Designing a nanobody against an ArsR family regulator

Our target was a DNA-binding transcriptional regulator of the ArsR family, from Pseudomonadota. The site was a largely helical surface, where a hydrophobic patch lay beside acidic side chains.

Target sequence: MSFDAQRSLTGRQVDEAAGMFSALADPQRLRLLILLAGREASVTELAEAQGEKLSTVSVRLKVLHAARLVGRRREGKSILYHLADDHVLALVASAVEHACENH

Starting nanobody sequence: QVQLQESGGGLVQAGGSLRLSCAASGRGIRALGMGWYRQAPGKEREFVATITVTGRPYYADSVKGRFTISRDNAKNTVYLQMNSLKPEDTAVYYCAARNGFVPKPSVRAESSYDYWGQGTQVTVSS

This is the structural model for those sequences.
């Protein structure tokens, strides 16, 4: 009875959700998500914003993409990254707002 | 880039109510903090209310309990419900948008808002 929520989620679904939180746990990856919450951006734009090498930011984006926190789309010759959906936006915003609460 | 257009202003008697709307275009507002400012003739623009990305509101002390800010991201619109209006609420009301990830103290600062509407006149007669 009280375990209905447990039976509704598969072990794979729980592992996927945990993987999303694991990907968020890095401050530099979190800063990328915050930048992308404001607008879509290319790897070059994100690297400039972080003051980092293109290869370093690309690795961070690969982690976020594998965790399904970001997506990408082609615009002309560029690839633009964006938050995967509104659930990711809400997750990031809630965490930031909580961190800034009572302060 | 976002363009903001206010509406719903007008003339109302003291004790009355108005609901202001702010329609956004150009991009969605879901990653933006949204706020209302007002400016009476001869005075500086002052903070009225703001609402965070997650819907948490903040108000100037002068309007707490009388005004309610809300957002509808699907309609790309923010609202200011103004009840128990007083003559001192008479002003041009401006909608403003900011980066949704601004620390709490800065959500009241006018300099945190990058986009502004044209304003709508609210006049409260005694």
């Amino acid at each position: 009875m009280s375990f209905d929520a447990q039976r509704s989620l598969t072990g794979r679904q729980v592992d996927e959700a945990a993987g999303m939180f694991s990907a968020l746990a890095d401050p530099q990856r979190l800063r990328l998500l915050i930048l992308l919450a404001g607008r879509e951006a290319s790897v070059t734009e994100l690297a400039e914003a972080q003051g980092e090498k293109l290869s370093t930011v690309s690795v961070r984006l690969k982690v976020l993409h594998a965790a399904r926190l970001v997506g990408r789309r082609r615009e002309g010759k560029s690839i633009l990254y964006h938050l995967a959906d509104d659930h990711v936006l809400a997750l990031v915003a809630s965490a930031v707002e909580h961190a800034c609460e009572n302060h | 880039q976002v363009q903001l257009q206010e509406s719903g202003g007008g003339l109302v008697q003291a004790g009355g109510s108005l609901r202001l709307s702010c329609a956004a275009s150009g991009r969605g507002i879901r990653a933006l903090g949204m706020g209302w400012y007002r400016q009476a003739p001869g005075k500086e623009r002052e903070f009225v209310a703001t609402i965070t990305v997650t819907g948490r509101p903040y108000y100037a002390d002068s309007v707490k309990g009388r005004f309610t800010i809300s957002r509808d991201n699907a309609k790309n619109t923010v609202y200011l419900q103004m009840n128990s209006l007083k003559p001192e609420d008479t002003a041009v009301y401006y909608c403003a948008a900011r980066n949704g990830f601004v620390p709490k103290p800065s959500v009241r600062a006018e300099s945190s808002y990058d986009y502004w509407g044209q304003g709508t006149q609210v006049t409260v007669s005694s």

Every structure and every effect on binding described here came from computation, and none from experiment. Residues are numbered sequentially along each chain, not by an antibody scheme.

At the start, all three binding loops took part. In CDR3, the binder's Phe101 lay against the target's hydrophobic patch of Ile34, Ala37, Leu89, Val92, Ala93 and Val96. In CDR2, Thr52 and Thr54 hydrogen-bonded to target Glu97, Val53 and Thr54 touched target Ala93, and Arg56 formed a salt bridge with target Glu101. In CDR1, Arg30 paired with target Asp86.

1. Changing lysine 104 to glutamate and proline 105 to glutamate yielded a looser predicted binder than the starting design. Neither CDR3 residue had been in steady contact with the target, and the variant could not be placed on it reliably, so the contacts offered no explanation.

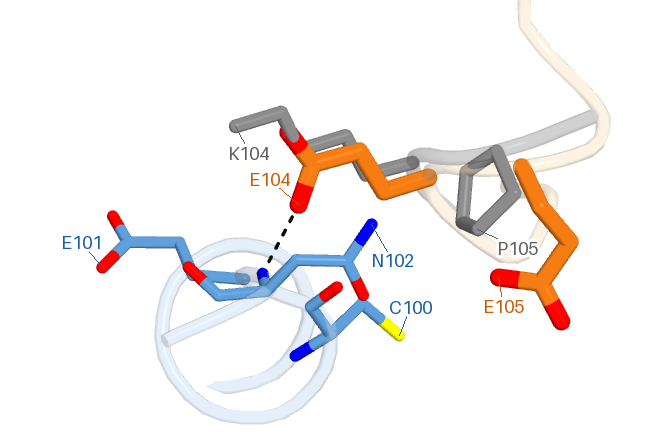
Lysine 104 and proline 105 to glutamate, with old side chains in gray, new ones in orange, and target Cys100, Glu101 and Asn102 in blue. In every panel, a dashed line is a polar contact in that particular model; the text counts only contacts that most of the models share.

2. Following the changes of arginine 56 to glutamine and phenylalanine 101 to leucine, predicted binding was reduced, and no dependable model of the complex emerged. Glutamine lacks the charge that had paired with target Glu101, and leucine offers the hydrophobic patch less surface than an aromatic ring. Either loss could have mattered.

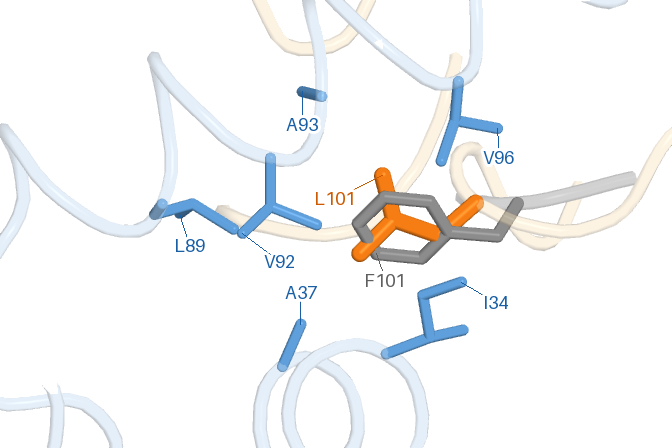
Phenylalanine 101 to leucine, with target Ile34, Ala37, Leu89, Val92, Ala93 and Val96.

3. The binder was altered by changing alanine 31 to tyrosine and threonine 52 to lysine. Its modelled grip loosened, and its position became uncertain. Ala31 had only grazed target Ala37 and Leu89, where a tyrosine may have lacked room. Lysine might seem a natural partner for target Glu97, but it replaced a short side chain already hydrogen-bonded there.

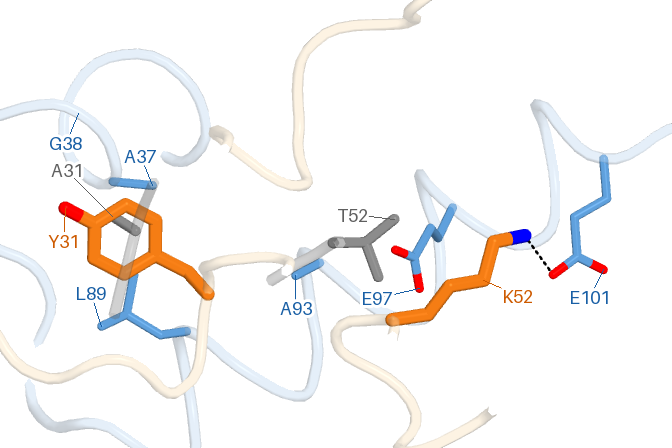
Alanine 31 to tyrosine and threonine 52 to lysine, with target residues including Ala37, Leu89 and Glu97.

4. For valine 53 to isoleucine, lysine 104 to glutamate and proline 105 to glutamate, computed binding was lower. Val53 had rested on target Ala93, and enlarging it did not rescue the glutamate pair of variant 1. Without a trustworthy structure, the cause stayed open.

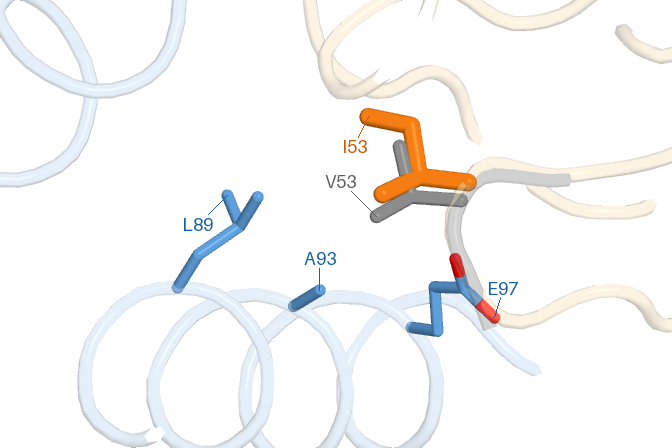
Valine 53 to isoleucine, with target Leu89, Ala93 and Glu97.

5. With arginine 56 changed to threonine and phenylalanine 101 to valine, recognition was expected to deteriorate. No convincing arrangement of the complex was found. As in variant 2, the binder gave up both its charge opposite target Glu101 and its ring on the hydrophobic patch, and the shorter replacements probably could not do the same work.

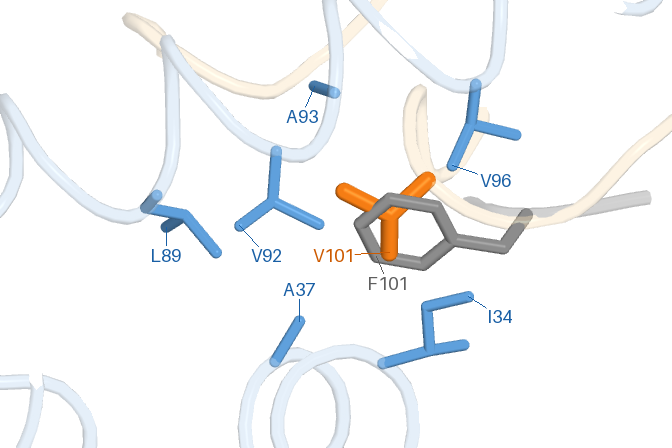
Phenylalanine 101 to valine, with target Ile34, Ala37, Leu89, Val92, Ala93 and Val96.

6. A variant changing alanine 31 to proline and lysine 104 to glutamate was built from the starting design. It was the stronger predicted binder and became the best design so far. Where Lys104 had made no lasting contact, Glu104 formed a backbone-to-backbone hydrogen bond with target Cys100, lay against target Glu101 and bonded to the backbone of target Asn102. Pro31 had no steady contact itself, but the whole binder shifted. Its Gly28 and Arg30 made backbone bonds with target Glu40 and Gly38, respectively, and its Arg27 paired with target Glu75. In exchange, Val53 eased off target Ala93, and Phe101 off target Leu89 and Val92. Remember that Glu104 had fared poorly alongside Glu105, so context seemed to matter. Proline may have shaped CDR1 for the new fit, but neither change was tested alone.

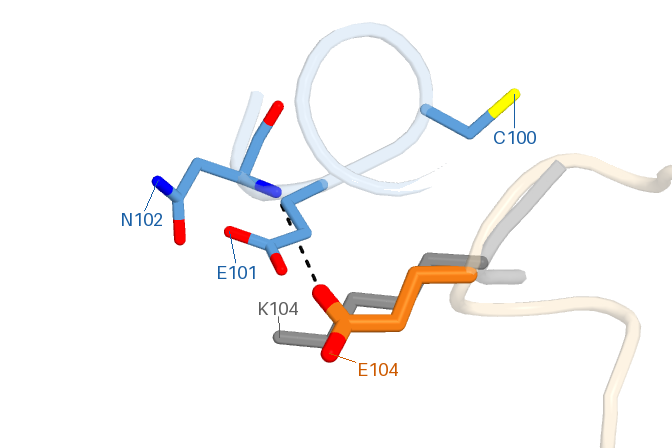
Lysine 104 to glutamate, with target Cys100, Glu101 and Asn102.

7. Changing isoleucine 29 to asparagine and threonine 54 to valine yielded a binder predicted to be about equivalent to the best design so far, which was retained. Asn29 only brushed target Arg39, where isoleucine had packed. Val54, similar in shape to threonine, still lay against target Ala93 and Glu97 but could not supply the hydroxyl's hydrogen bond, suggesting that this bond was dispensable.

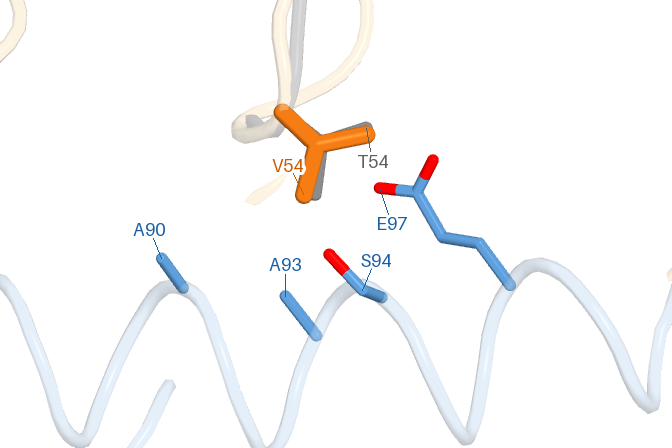
Threonine 54 to valine, with target Ala90, Ala93, Ser94 and Glu97.

8. Following the changes of threonine 52 to isoleucine and phenylalanine 101 to leucine, predicted binding was greatly reduced, and the binder could not be positioned with confidence. Isoleucine has no hydroxyl to offer target Glu97, and leucine probably covered less of the surface that Phe101 had spanned, across target Ile34, Ala93, Val96 and Glu97.

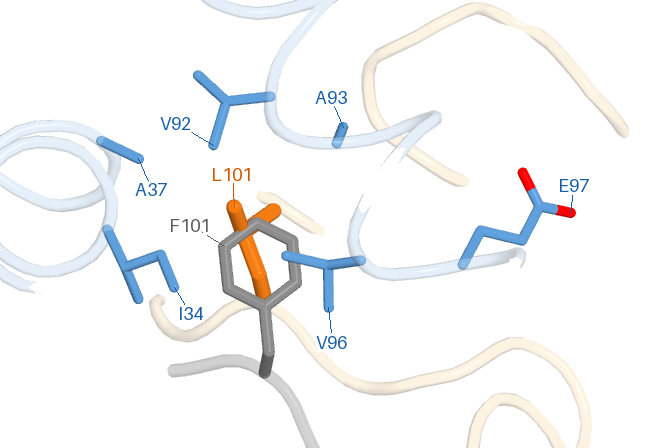
Phenylalanine 101 to leucine, with target Ile34, Ala37, Val92, Ala93, Val96 and Glu97.

9. The binder was altered by changing glycine 100 to serine and arginine 108 to glycine. Its modelled grip tightened, and both changes were carried forward. Neither CDR3 position touched the target steadily, before or after. Elsewhere, the binder's Arg30 and Asn99 settled against target Gly38, while Arg27 lost its salt bridge to target Glu75. The benefit was presumably indirect, perhaps through the shape of the loop.

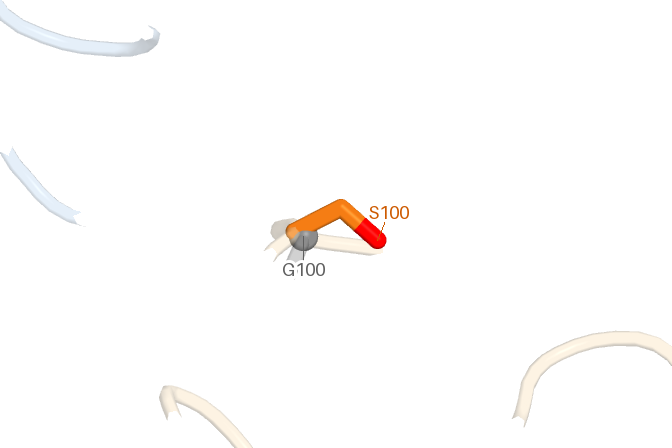
Glycine 100 to serine, with no target residue near enough to be drawn.

10. For asparagine 99 to threonine, glutamate 104 to alanine and proline 105 to glutamate, computed binding was lower. Thr99 kept the contact with target Gly38. Ala104, however, merely grazed target Cys100, without Glu104's hydrogen bonds, and Glu105 lost proline's packing against target Asn102. That weaker hold on the end of the target chain plausibly outweighed a regained salt bridge between binder Arg30 and target Asp86.

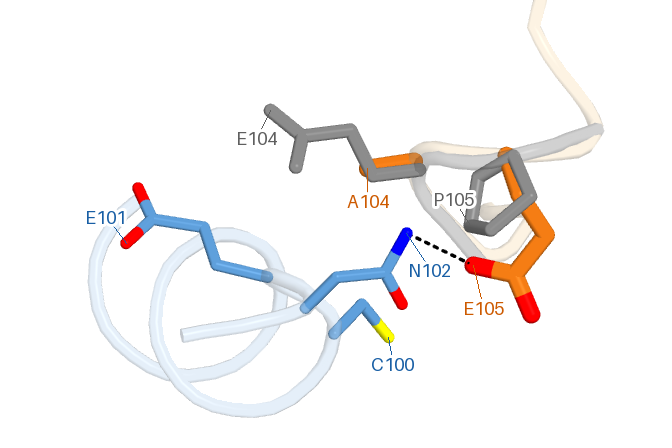
Glutamate 104 to alanine and proline 105 to glutamate, with target Cys100, Glu101 and Asn102.

11. With glycine 28 changed to lysine and phenylalanine 101 to methionine, recognition was expected to deteriorate. Lys28 kept the backbone bond to target Glu40, paired with target Glu75 and touched target Leu80. Met101 lay on target Val92, Ala93 and Val96, but no longer reached across to Ile34 and Ala37. The binder's Glu104 also lost its backbone bond to target Cys100. New contacts, even salt bridges, apparently did not repay those losses.

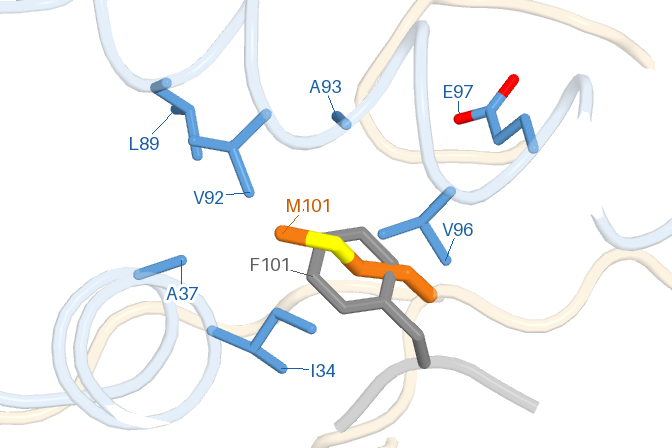
Phenylalanine 101 to methionine, with target residues including Ile34, Ala37, Val92, Ala93 and Val96.

12. A variant changing threonine 52 to serine and serine 100 back to glycine was built from the best design so far. It was the weaker predicted binder. Ser52 kept the hydrogen bond to target Glu97 but, lacking threonine's methyl group, no longer packed there. Binder position 100 still made no steady contact, while Arg30 lost its packing against target Gly38. Either the missing methyl or a more flexible CDR3 could have been responsible.

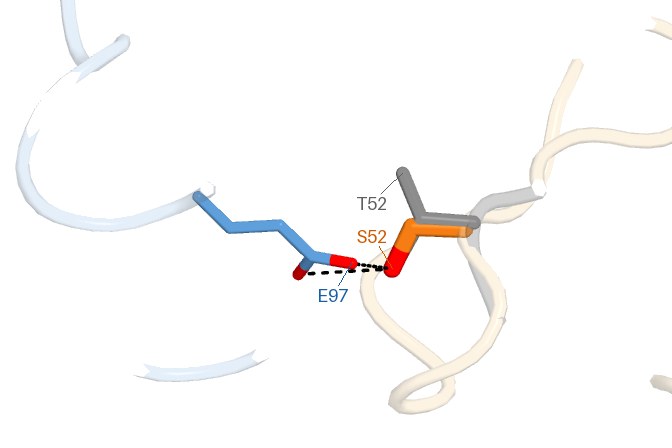
Threonine 52 to serine, with target Glu97.

13. Changing glycine 28 to tyrosine, leucine 32 to phenylalanine and glutamate 104 to tyrosine yielded a far looser predicted binder, with no reliable placement. The original residues had all sat close to the target: Gly28 at its Glu40, Leu32 at its Ala37 and Gly38, and Glu104 along its Cys100 to Asn102. One or more of the bulky rings may have prevented that close approach.

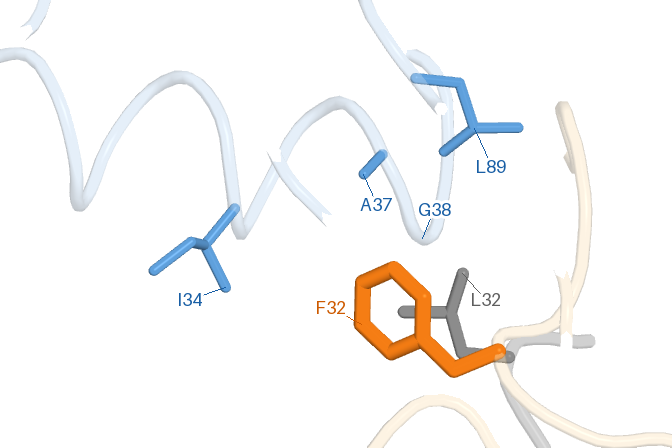
Leucine 32 to phenylalanine, with target Ile34, Ala37, Gly38 and Leu89.

14. Following the changes of glycine 28 to histidine, threonine 54 to asparagine and valine 102 to tryptophan, predicted binding was sharply reduced. His28 kept the backbone bond and added contacts with target Glu75 and Leu80. Asn54 bonded to target Ser94 but left Ala93 and Glu97, and Trp102, for all its size, still only skimmed target Cys100. The lost packing at position 54 may have contributed, as may the loss of binder Glu104's backbone bond to that cysteine.

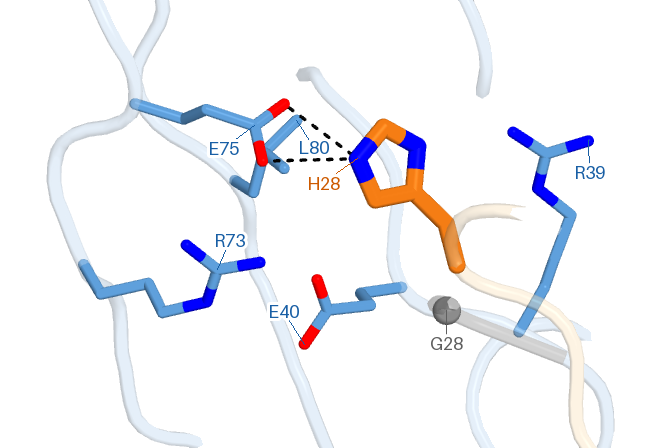
Glycine 28 to histidine, with target Arg39, Glu40, Arg73, Glu75 and Leu80.

15. The binder was altered by changing arginine 56 to glutamine and phenylalanine 101 to isoleucine. Its modelled grip loosened greatly. Ile101 still reached much of the hydrophobic patch, but Gln56 let go of target Glu101. The binder's Arg30 and Glu104 also lost hydrogen bonds to the backbone of target Ala37 and Cys100, respectively. Simply occupying the patch, it seemed, was not enough.

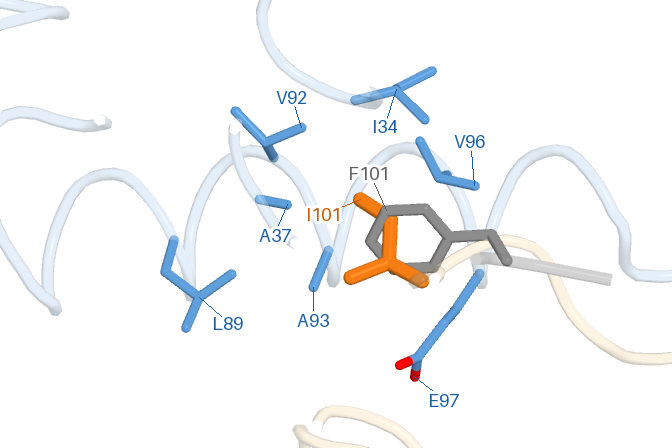
Phenylalanine 101 to isoleucine, with target residues including Ile34, Ala37, Val92, Ala93 and Val96.

16. For threonine 54 to valine, phenylalanine 101 to alanine and glutamate 104 to phenylalanine, computed binding was much lower, and the structure of the complex was uncertain. Val54 had been tolerated in variant 7. Suspicion therefore fell on stripping the ring from the hydrophobic patch and on disturbing Glu104's bonds to the target backbone.

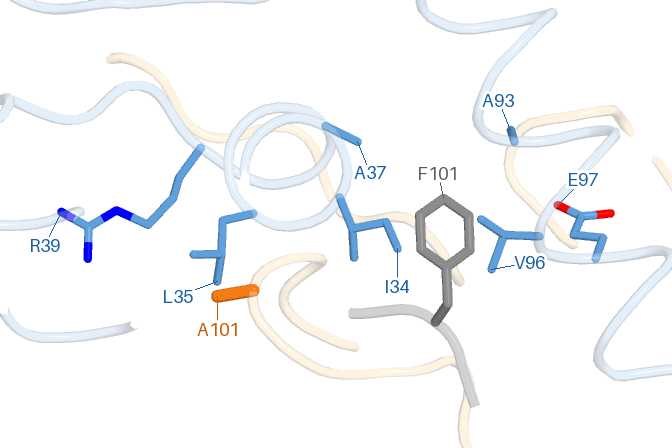
Phenylalanine 101 to alanine, laid onto the earlier design's pose, with target residues including Ile34, Ala37, Ala93 and Val96.

17. With valine 53 changed to isoleucine, proline 105 to glutamate and aspartate 114 to glutamine, recognition was expected to improve, and this became the best design so far. Valine had scarcely reached target Leu89, whereas the longer isoleucine rested against it. Glu105 touched target Asn102 more lightly than proline had, and position 114 had no steady contact either way. Better hydrophobic packing was a plausible cause, though it was not isolated. Notice that Ile53 and Glu105 had also appeared in the weaker variant 4, on a different background.

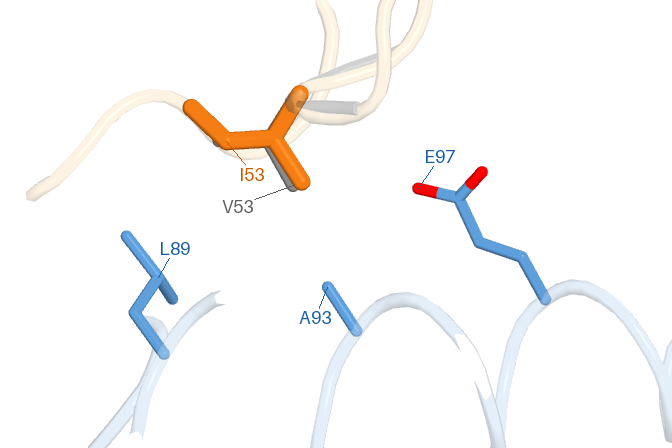
Valine 53 to isoleucine, with target Leu89, Ala93 and Glu97.

18. A variant changing isoleucine 53 to threonine and threonine 54 to serine was built from that design. It was predicted to be neither clearly stronger nor weaker, and was not kept. Thr53 touched target Leu89 and Ala93 and made a backbone hydrogen bond to target Glu97. Ser54 bonded to that glutamate too, but packing was lost at binder positions 52 and 54. The gains and losses appeared to cancel.

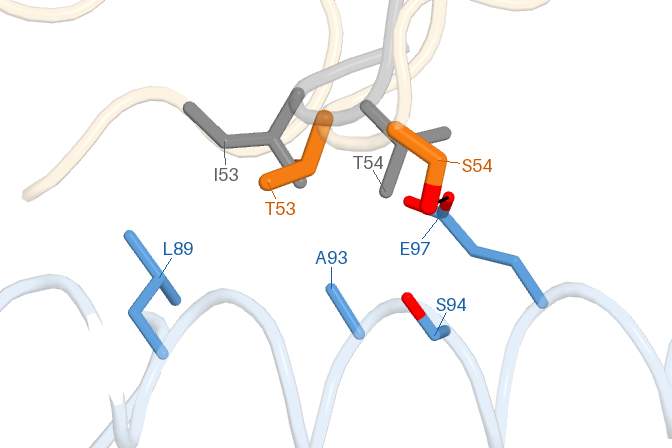
Isoleucine 53 to threonine and threonine 54 to serine, with target Leu89, Ala93, Ser94 and Glu97.

19. Changing threonine 52 to arginine and threonine 54 to leucine yielded a binder predicted to be roughly equivalent to the best design so far, which again stood. Neither new residue hydrogen-bonded to target Glu97. Arg52 lay against it without forming a salt bridge, and Leu54 spread over target Ala93, Ser94 and Glu97. Broader packing may have made up for the missing bonds.

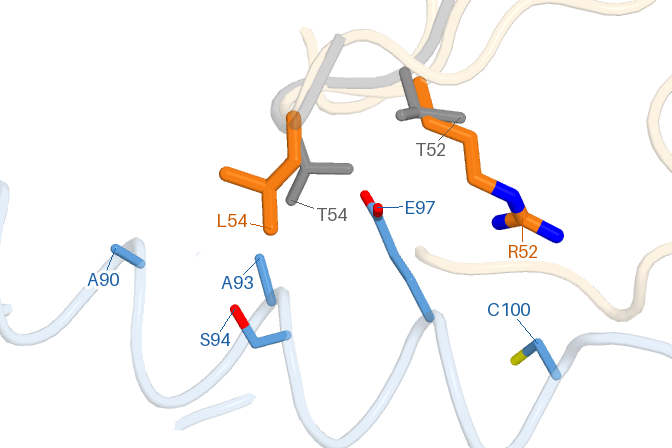
Threonine 52 to arginine and threonine 54 to leucine, with target residues including Ala93, Ser94 and Glu97.

The best design overall was variant 17, predicted to bind far better than the starting nanobody, with a confidently modelled interface. It carried Pro31 and Glu104 from variant 6, Ser100 and Gly108 from variant 9, and its own Ile53, Glu105 and Gln114.

Final nanobody sequence: QVQLQESGGGLVQAGGSLRLSCAASGRGIRPLGMGWYRQAPGKEREFVATITITGRPYYADSVKGRFTISRDNAKNTVYLQMNSLKPEDTAVYYCAARNSFVPEESVGAESSYQYWGQGTQVTVSS

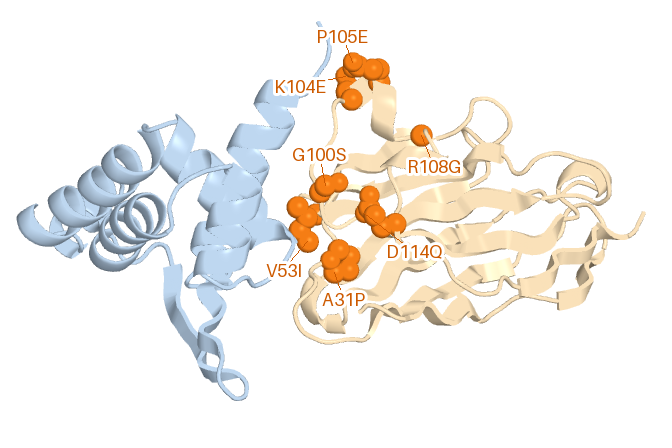
The whole final complex, with the target in pale blue, the binder in pale orange, and side chains that differ from the start as orange spheres.

So what did this target want from a binder? At the centre, the predictions favored phenylalanine at binder position 101, reaching from target Ile34 and Ala37 to Ala93, Val96 and Glu97. Every variant that replaced it did worse, although each also carried other changes. The same held for the binder's Arg56, which supplied a positive charge opposite target Glu101, and for Glu104 once it was bonded to the backbone of target Cys100 and Asn102.

In CDR2, the predictions favored Thr52, which both packed and hydrogen-bonded at target Glu97, and a side chain at position 53 that reached target Leu89. This loop allowed some trading between packing and hydrogen bonding: valine, serine and leucine at position 54 each appeared in variants that held level, as did Arg52 alongside Leu54. In CDR1, the favored arrangement had Gly28 and Arg30 bonded to the backbone of target Glu40 and Gly38, with Pro31 in the loop and Leu32 against target Ala37 and Gly38.

The predictions argued against combinations that removed the central ring, neutralized Arg56 or added bulky aromatics around the rim, and against gaining contacts near target Glu75 at the expense of the central ones. They also favored attention to loop residues with no steady contact of their own, since changes there alone improved the computed binding.